User: How does a binder grip a site where greasy side chains, charges and exposed backbone lie together? The target is small ribosomal subunit protein bS18 from Actinomycetes, and the binder is a nanobody.

Target: MAPNPKGARKGVRTPRRKTNPLTARGITEVDWKDVTLLRTFISDRGKIRARRVTGLTGQQQRRVAVAIRNAREMALLPYPNSGRG

Starting binder: QVQLVESGGGLVQTGDSLRLSCAASGRTSNAYVMGWFRQAPGKERELVAAINVRSGSTYYADFAKGRFTISRDNAKNMLYLRMSSLKPEDTAVYYCAAALSRRPTWGEQDKIYWGQGTQVTVSS

Folding the sequences together gives this model.
Amino acid sequence: MAPNPKGARKGVRTPRRKTNPLTARGITEVDWKDVTLLRTFISDRGKIRARRVTGLTGQQQRRVAVAIRNAREMALLPYPNSGRG
Amino acid sequence: QVQLVESGGGLVQTGDSLRLSCAASGRTSNAYVMGWFRQAPGKERELVAAINVRSGSTYYADFAKGRFTISRDNAKNMLYLRMSSLKPEDTAVYYCAAALSRRPTWGEQDKIYWGQGTQVTVSS
Repeated sequence: MAPNPKGARKGVRTPRRKTNPLTARGITEVDWKDVTLLRTFISDRGKIRARRVTGLTGQQQRRVAVAIRNAREMALLPYPNSGRG
Repeated sequence: QVQLVESGGGLVQTGDSLRLSCAASGRTSNAYVMGWFRQAPGKERELVAAINVRSGSTYYADFAKGRFTISRDNAKNMLYLRMSSLKPEDTAVYYCAAALSRRPTWGEQDKIYWGQGTQVTVSS
């Protein structure tokens, strides 16, 4: 019997990114002022990309989300598109 | 219709300091975020610094860090940019800018309020 989490039915964990982009760049603290970096974690519609797409750890993902929110307050990054659109 | 009026530009020498002012009136007196941009001849307009009006949080472009200070006088609806250690590459027209809500980003030019600009020229 094979372990279910590895690829039994659909639970495919496709490694979309082989590396964590923060670790690859040696970034230990997320700076909300680094707009170029933070934008790579936002979709075309302004949503923060899901963790499986970003390749970040849970802690990194939370810190990136906080940083993005701060950058949005400075008009540096977009908020998500309106809910009606 | 000009609701942002910059002043304080001029000709200065390398190493000098200069303070730019921006008077906000009408709708722009209630801006959500304000900022300073600059544009040298033949170059694209670039963000120098920004300030969130409510929180007072500030942002600086890399070239401005340690040399420029953005501030706001809420009572007078004035935005300032104090520039020190000026270099010839700081020569540009400096624009005051305001976003009146959280929706626009600086890249959405038609949703940003702009002043007419003030020239800063830094000679050797």

Model: It has to cover nonpolar surface without stranding polar groups. Here the target's E73 and M74 sit in a helix that leads into a loop, A75 to Y79, with W32 and K33 on another loop nearby. Numbering is sequential along each chain, with no antibody scheme. All structures and binding effects here are predicted, not measured. Each variant is compared with the template, the best design so far.

User: The binder's Y32, in CDR1, packs and hydrogen-bonds with the target's E73, while its I51, in CDR2, grazes M74. Would Y32D+I51P be expected to raise or lower binding?

Model: Lower it sharply, most likely. No reliable bound arrangement emerges. Aspartate may repel the target's E73, and proline may distort the binder's strand, but the two cannot be separated.

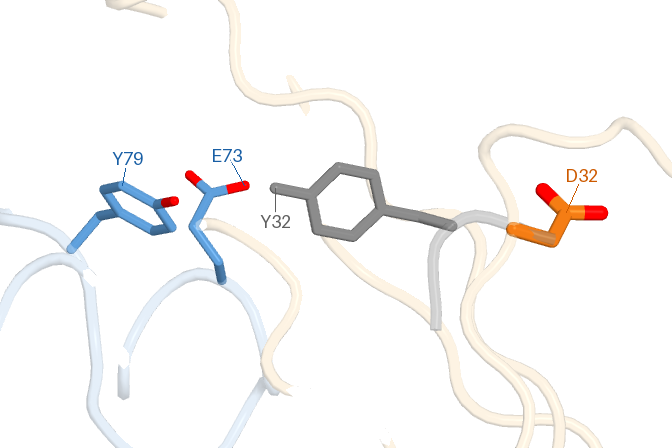
Y32D laid onto the earlier design's pose near target E73 and Y79, with old side chains gray, new ones orange and target residues blue. Only one of the repeated predictions is pictured each time, with dashes for its possible hydrogen bonds; the discussion ignores those that don't recur across predictions.

User: In CDR3, the binder's R102 rests against the target's Y79. Were the binder to carry Y32G+R102S, also changing the tyrosine beside E73, how would it fare?

Model: Likely on par with the template. Neither new residue keeps a steady contact, and the binder's T105 leaves the target's A75. The binder's R103 takes over at Y79, which may compensate.

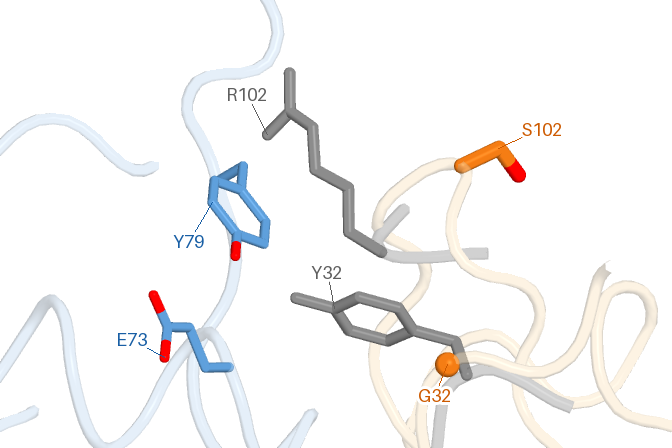
Y32G+R102S with target E73 and Y79.

User: The binder's Y59, in CDR2, lies against the target's W32, K33 and L76. Say what Y59W does to the interaction.

Model: It is predicted to tighten it, and this variant becomes the template. Tryptophan keeps all three contacts and adds a hydrogen bond to the backbone of K33. The larger ring probably covers this patch better while supplying a well-placed NH donor.

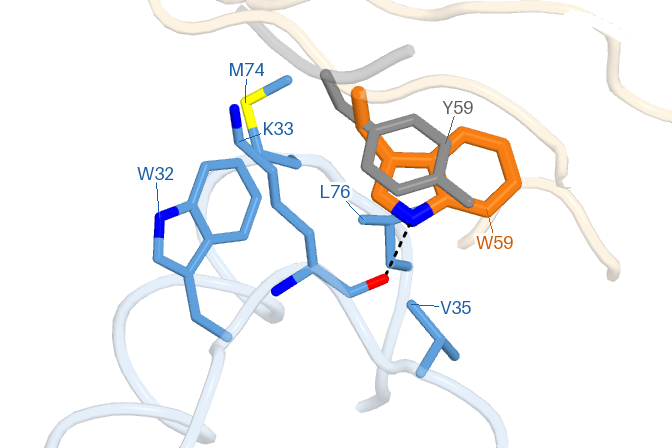
Y59W with target W32, K33, V35, M74 and L76.

User: I'm deciding whether to order R103N+T105M. The binder's R103 brushes the target's G85, and its T105 packs against P78. Is predicted binding better or worse?

Model: Much worse in the prediction, with no dependable placement on the target. Methionine may be too long for the space that threonine fills, though the asparagine could also be responsible.

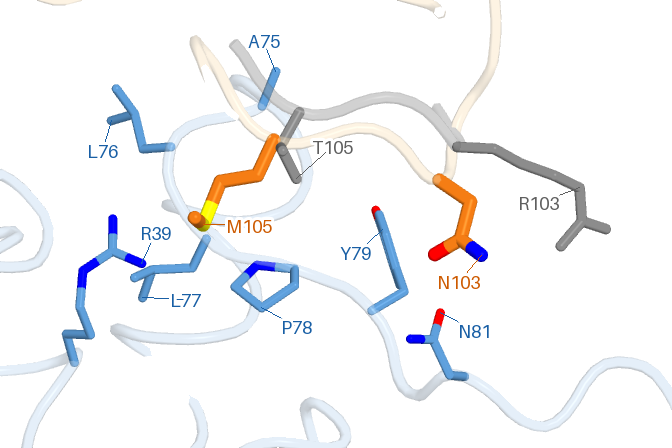
R103N+T105M with the target's A75 to Y79 stretch, R39 and N81.

User: The binder's N52 hydrogen-bonds to the target's E73 backbone. Its W106 bonds to the backbone of M74 and A75 and packs against A75 and L76. Is N52K+W106F predicted to raise or lower binding?

Model: Lower it greatly, most likely; the complex cannot be modelled with confidence. Phenylalanine lacks tryptophan's NH, and lysine may fit poorly where asparagine sits. Either could contribute.

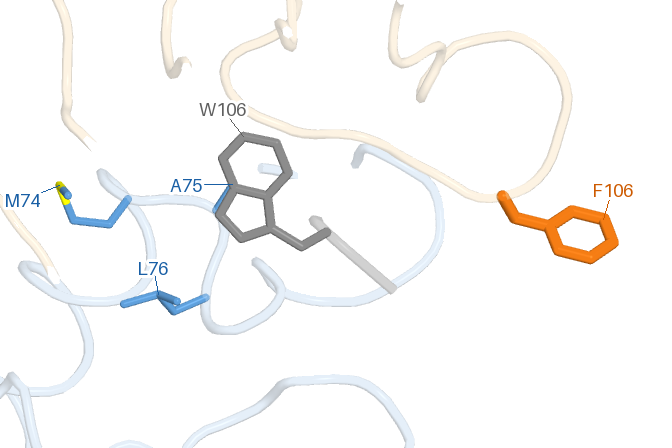
W106F laid onto the earlier design's pose, with target M74, A75 and L76.

User: The binder's S57, in CDR2, just reaches the target's M74, and its Y32 still engages E73. How would Y32R+S57R fare?

Model: Likely level with the template. The binder's R32 bonds to the target's E73 backbone, and R57 lies against W32, N70 and M74. However, a salt bridge that the template makes from R102 to E73 disappears, so gains and losses may cancel.

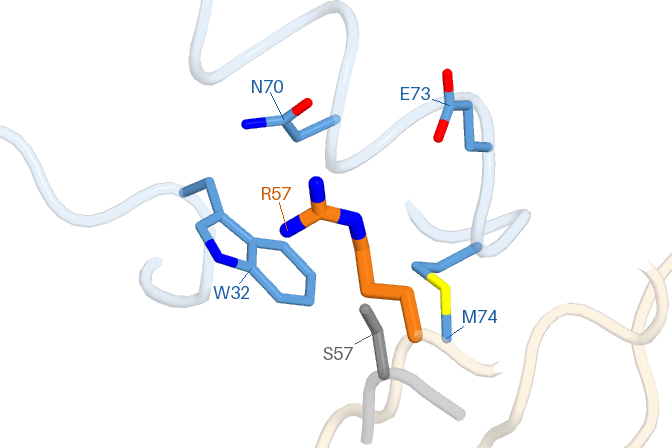
S57R with target W32, N70, E73 and M74.

User: The binder's R102 has that salt bridge and touches the target's Y79, while its W106 holds M74 to L76. What does R102I+W106F do?

Model: It loosens the predicted interaction severely. The binder's I102 only skims Y79 and cannot pair with E73. F106 keeps its backbone bond and packing with A75 but loses M74 and L76. The binder's V33 gains contact with A75, while its Y32 loses the bond to E73. Since an earlier variant tolerates losing R102, and both W106F variants fare badly, the tryptophan is the likelier cause, though it is never changed alone.

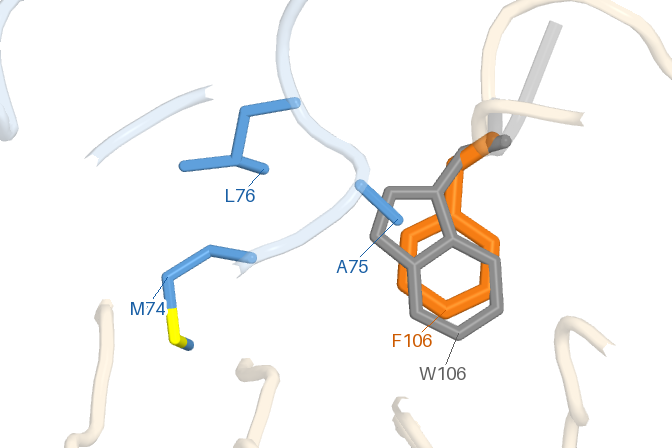
W106F with target M74, A75 and L76.

User: The binder's V33, in CDR1, sits against the target's M74. If I order V33R, is it expected to bind better or worse?

Model: Neither; predicted binding is about the same. Arginine packs against the target's A75 instead, and the binder's Y32 loses its bond to E73. This looks like an exchange of contacts with no net benefit.

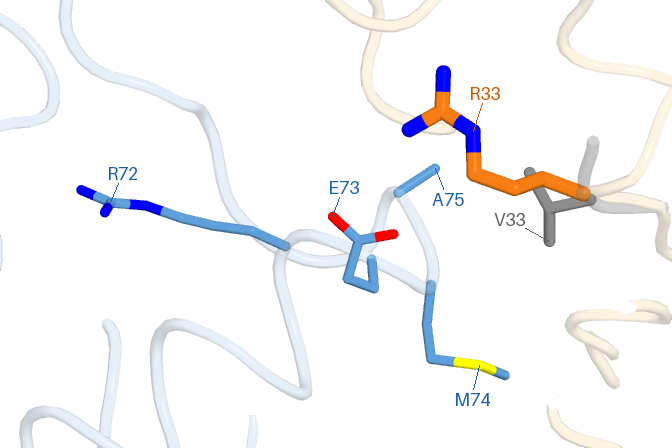
V33R with target R72, E73, M74 and A75.

User: The binder's Y32 and N52 both hydrogen-bond to the target's E73, the latter through that residue's backbone. Would Y32R+N52H be expected to raise or lower binding?

Model: Raise it, most likely, and both mutations join the template. R32 bonds to the E73 backbone, while H52 packs against E73 and M74. A compact ring may cover the helix end better than asparagine, and arginine's charge may suit the nearby glutamate. Neither mutation is tested alone, so the credit goes to the pair.

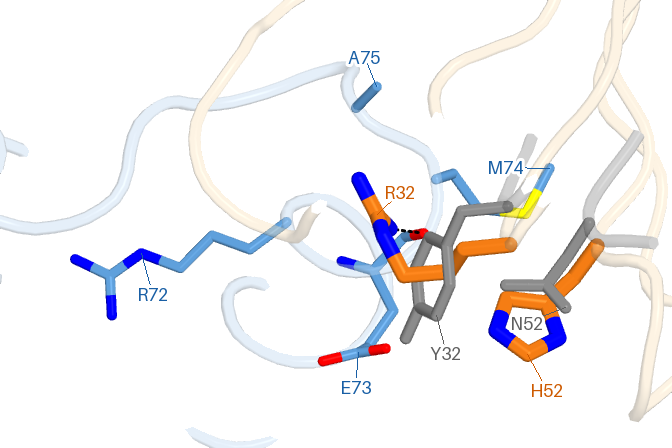
Y32R+N52H with target R72, E73, M74 and A75.

User: In CDR3, the binder's S101 has no lasting target contact and its P104 grazes the target's A75. How would the binder fare with S101D+P104A?

Model: Likely better, and this pair is carried forward too. D101 makes no steady contact and A104 still only grazes A75, but the binder's H52 gains a hydrogen bond to the target's E73. The loop may settle differently; the mutated residues' own contacts do not explain the gain.

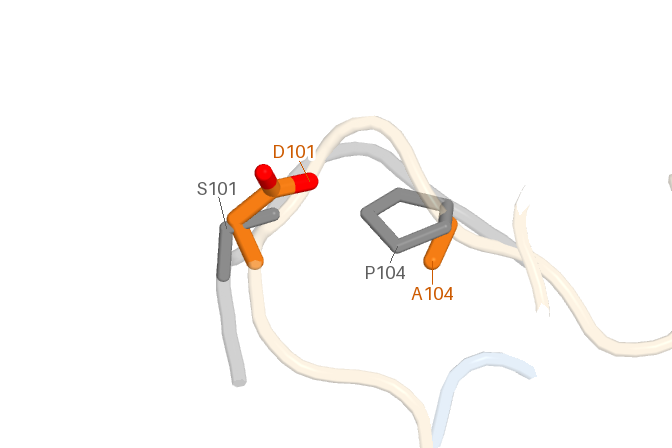
S101D+P104A, with no target residue close enough to draw.

User: The binder's S57 brushes the target's M74, and its I112, in CDR3, has no steady contact. Say what S57D+I112N does.

Model: It loosens the interaction in the prediction. D57 packs against the target's W32, and N112 stays out of contact. A charge beside nonpolar surface or a disturbed CDR3 could be the cause; this pair cannot tell us which.

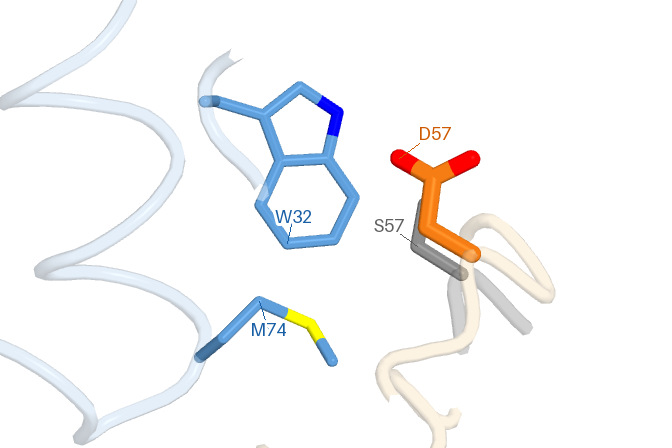
S57D with target W32 and M74.

User: I'm considering S57N+W59Y. Beside that lightly touching serine, the binder's W59 covers the target's W32, K33 and L76 and bonds to the K33 backbone. Better or worse?

Model: Worse; predicted binding drops. Tyrosine keeps the packing but loses the backbone bond, N57 only skims the target's W32 and M74, and the binder's H52 loses its bond to E73. This agrees with the earlier gain from Y59W, although S57N may contribute.

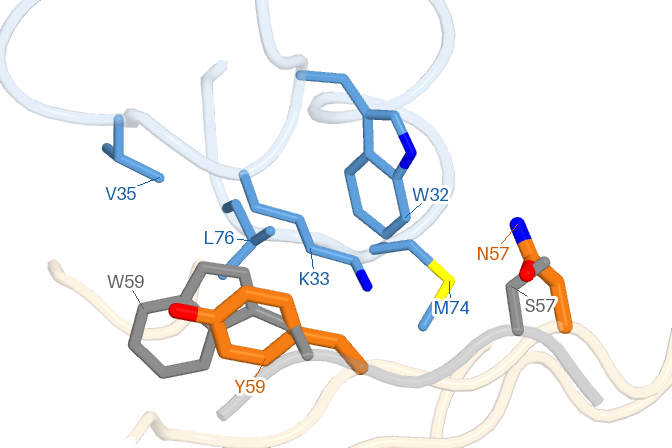
S57N+W59Y with target W32, K33, V35, M74 and L76.

User: The binder's I112 has no steady target contact. Would I112N alone be expected to raise or lower binding?

Model: Lower it, most likely. N112 still makes no contact, yet the binder's R102 loses both its salt bridge to the target's E73 and its packing on Y79. The binder's R32 gains packing with E73, and R103 bonds to the target's P80 backbone. Isoleucine may support the shape of CDR3, which would explain an effect from a distance.

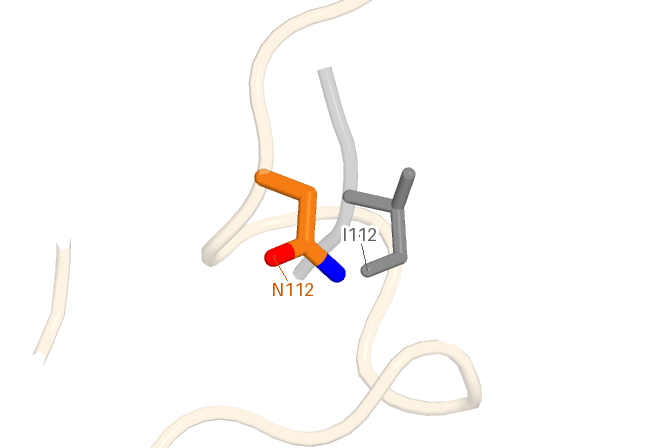
I112N, with no target residue close enough to draw.

User: The binder's R103 now rests against the target's G85, and its S57 grazes M74. How would S57T+R103G fare?

Model: Likely on par with the template. T57 packs against the target's W32 and M74, G103 has no steady contact, and the binder's H52 loses its bond to E73. Arginine seems dispensable here, which points toward T105M in the earlier R103N+T105M variant without proving it.

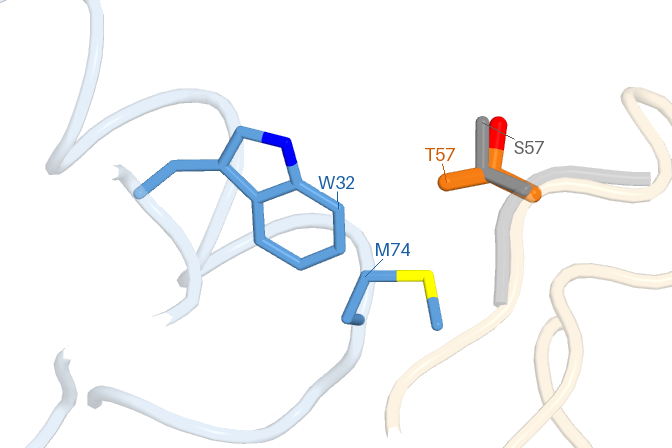
S57T with target W32 and M74.

User: Say what S57D does by itself, replacing the binder serine that skims the target's M74.

Model: Nothing notable; the predicted interaction holds. D57 packs against the target's W32, and the binder's T58 backbone gains a hydrogen bond to K33. The loss with S57D+I112N therefore probably comes from I112N.

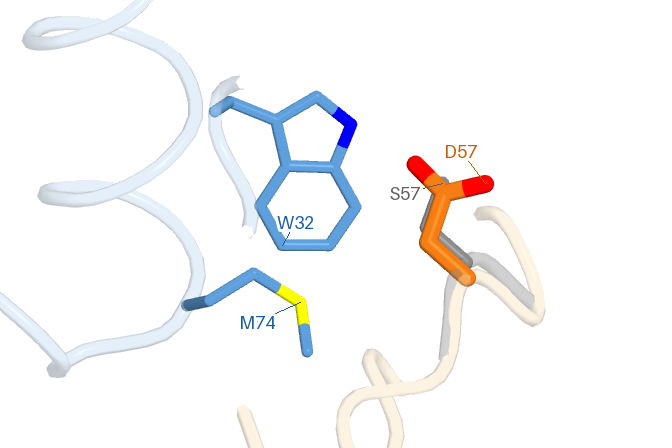
S57D with target W32 and M74.

User: The binder's T58, in CDR2, lightly touches the target's W32, K33 and M74. If I order T58I, is predicted binding better or worse?

Model: Neither, by prediction. Isoleucine touches the same residues just as lightly, so its extra nonpolar surface probably goes unused.

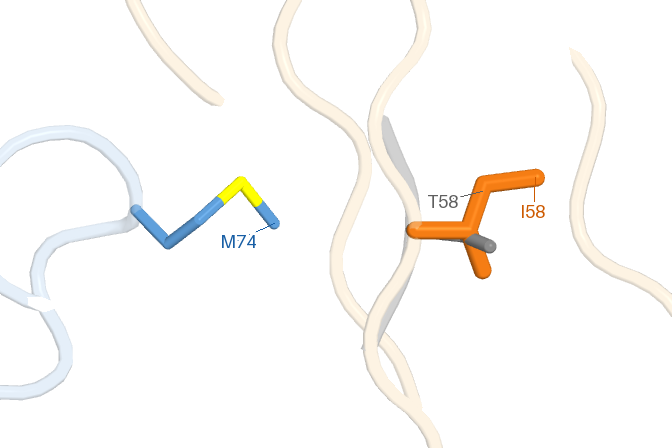
T58I with target M74.

User: The binder's I51 grazes the target's M74, and its T58 has those same faint contacts. Is I51S+T58N predicted to raise or lower binding?

Model: Neither; it would likely leave predicted binding unchanged. Both polar replacements keep the marginal contacts. The binder's R102 loses its salt bridge to the target's E73, suggesting that this bridge is not essential.

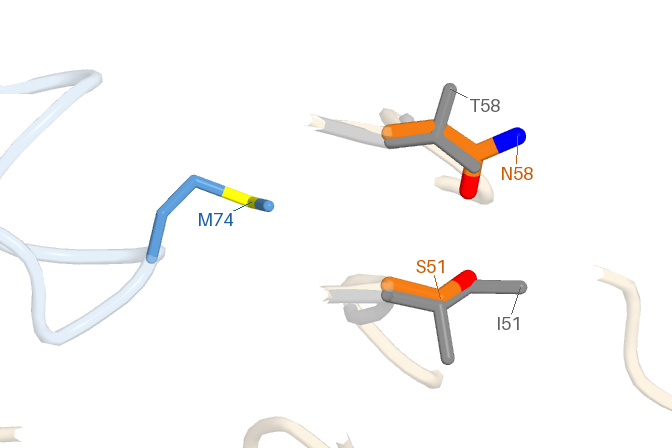
I51S+T58N with target M74.

User: At those same two fringe positions, how would the binder fare with I51L+T58S?

Model: Likely level with the template, and the light contacts persist. Position 51 accepts both serine and leucine, so any harm from I51P in the first variant would more plausibly reflect proline's effect on the backbone.

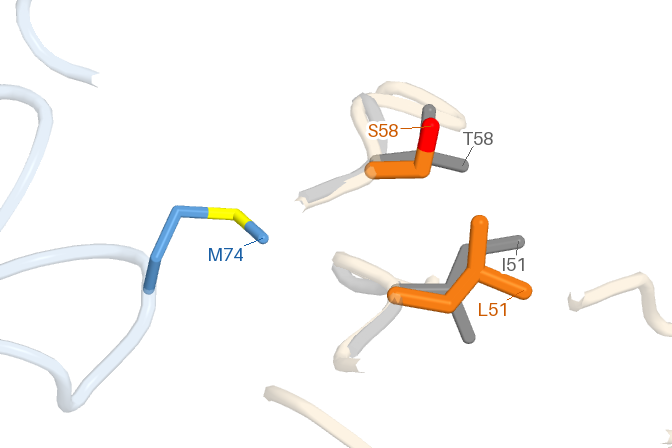
I51L+T58S with target M74.

User: Which design is best overall?

Model: The one carrying Y32R+N52H+Y59W+S101D+P104A. It is predicted to bind far better than the starting binder, with moderate confidence in the modelled interface.

Final binder: QVQLVESGGGLVQTGDSLRLSCAASGRTSNARVMGWFRQAPGKERELVAAIHVRSGSTWYADFAKGRFTISRDNAKNMLYLRMSSLKPEDTAVYYCAAALDRRATWGEQDKIYWGQGTQVTVSS

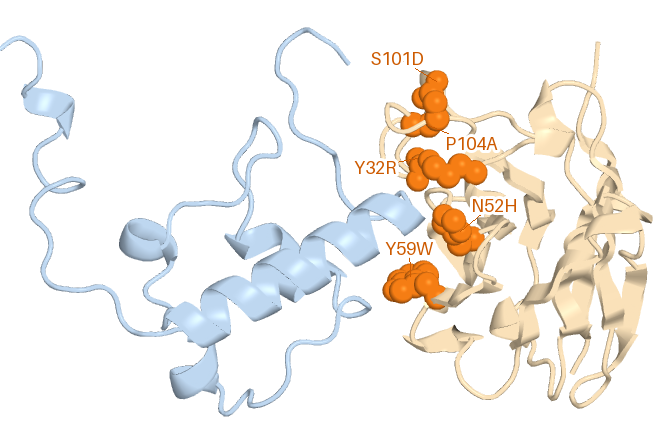
The whole final complex, with the target pale blue, the binder pale orange and side chains that differ from the start as orange spheres.

User: What does this target want from a binder?

Model: The predictions favor two binder tryptophans that combine nonpolar packing with hydrogen bonds to target backbone: W59 at the target's W32, K33 and L76, and W106 along M74 to L76. The evidence is cleanest for W59.

At the helix end, they favor the binder's R32, bonded to the target's R72 and E73 backbone, together with H52, which packs against E73 and M74 and bonds to E73. The binder's V33 and compact T105 rest against M74 and P78 respectively. Its R102 engages E73 and Y79, but appears less critical. D101 with A104, and I112, seem to help indirectly through CDR3, while binder positions 51, 57 and 58 tolerate several side chains without gain.

The predictions argue against smaller aromatics in place of either tryptophan and against asparagine at binder position 112. Y32D, I51P, N52K and T105M also warrant caution, though each appears only alongside another mutation.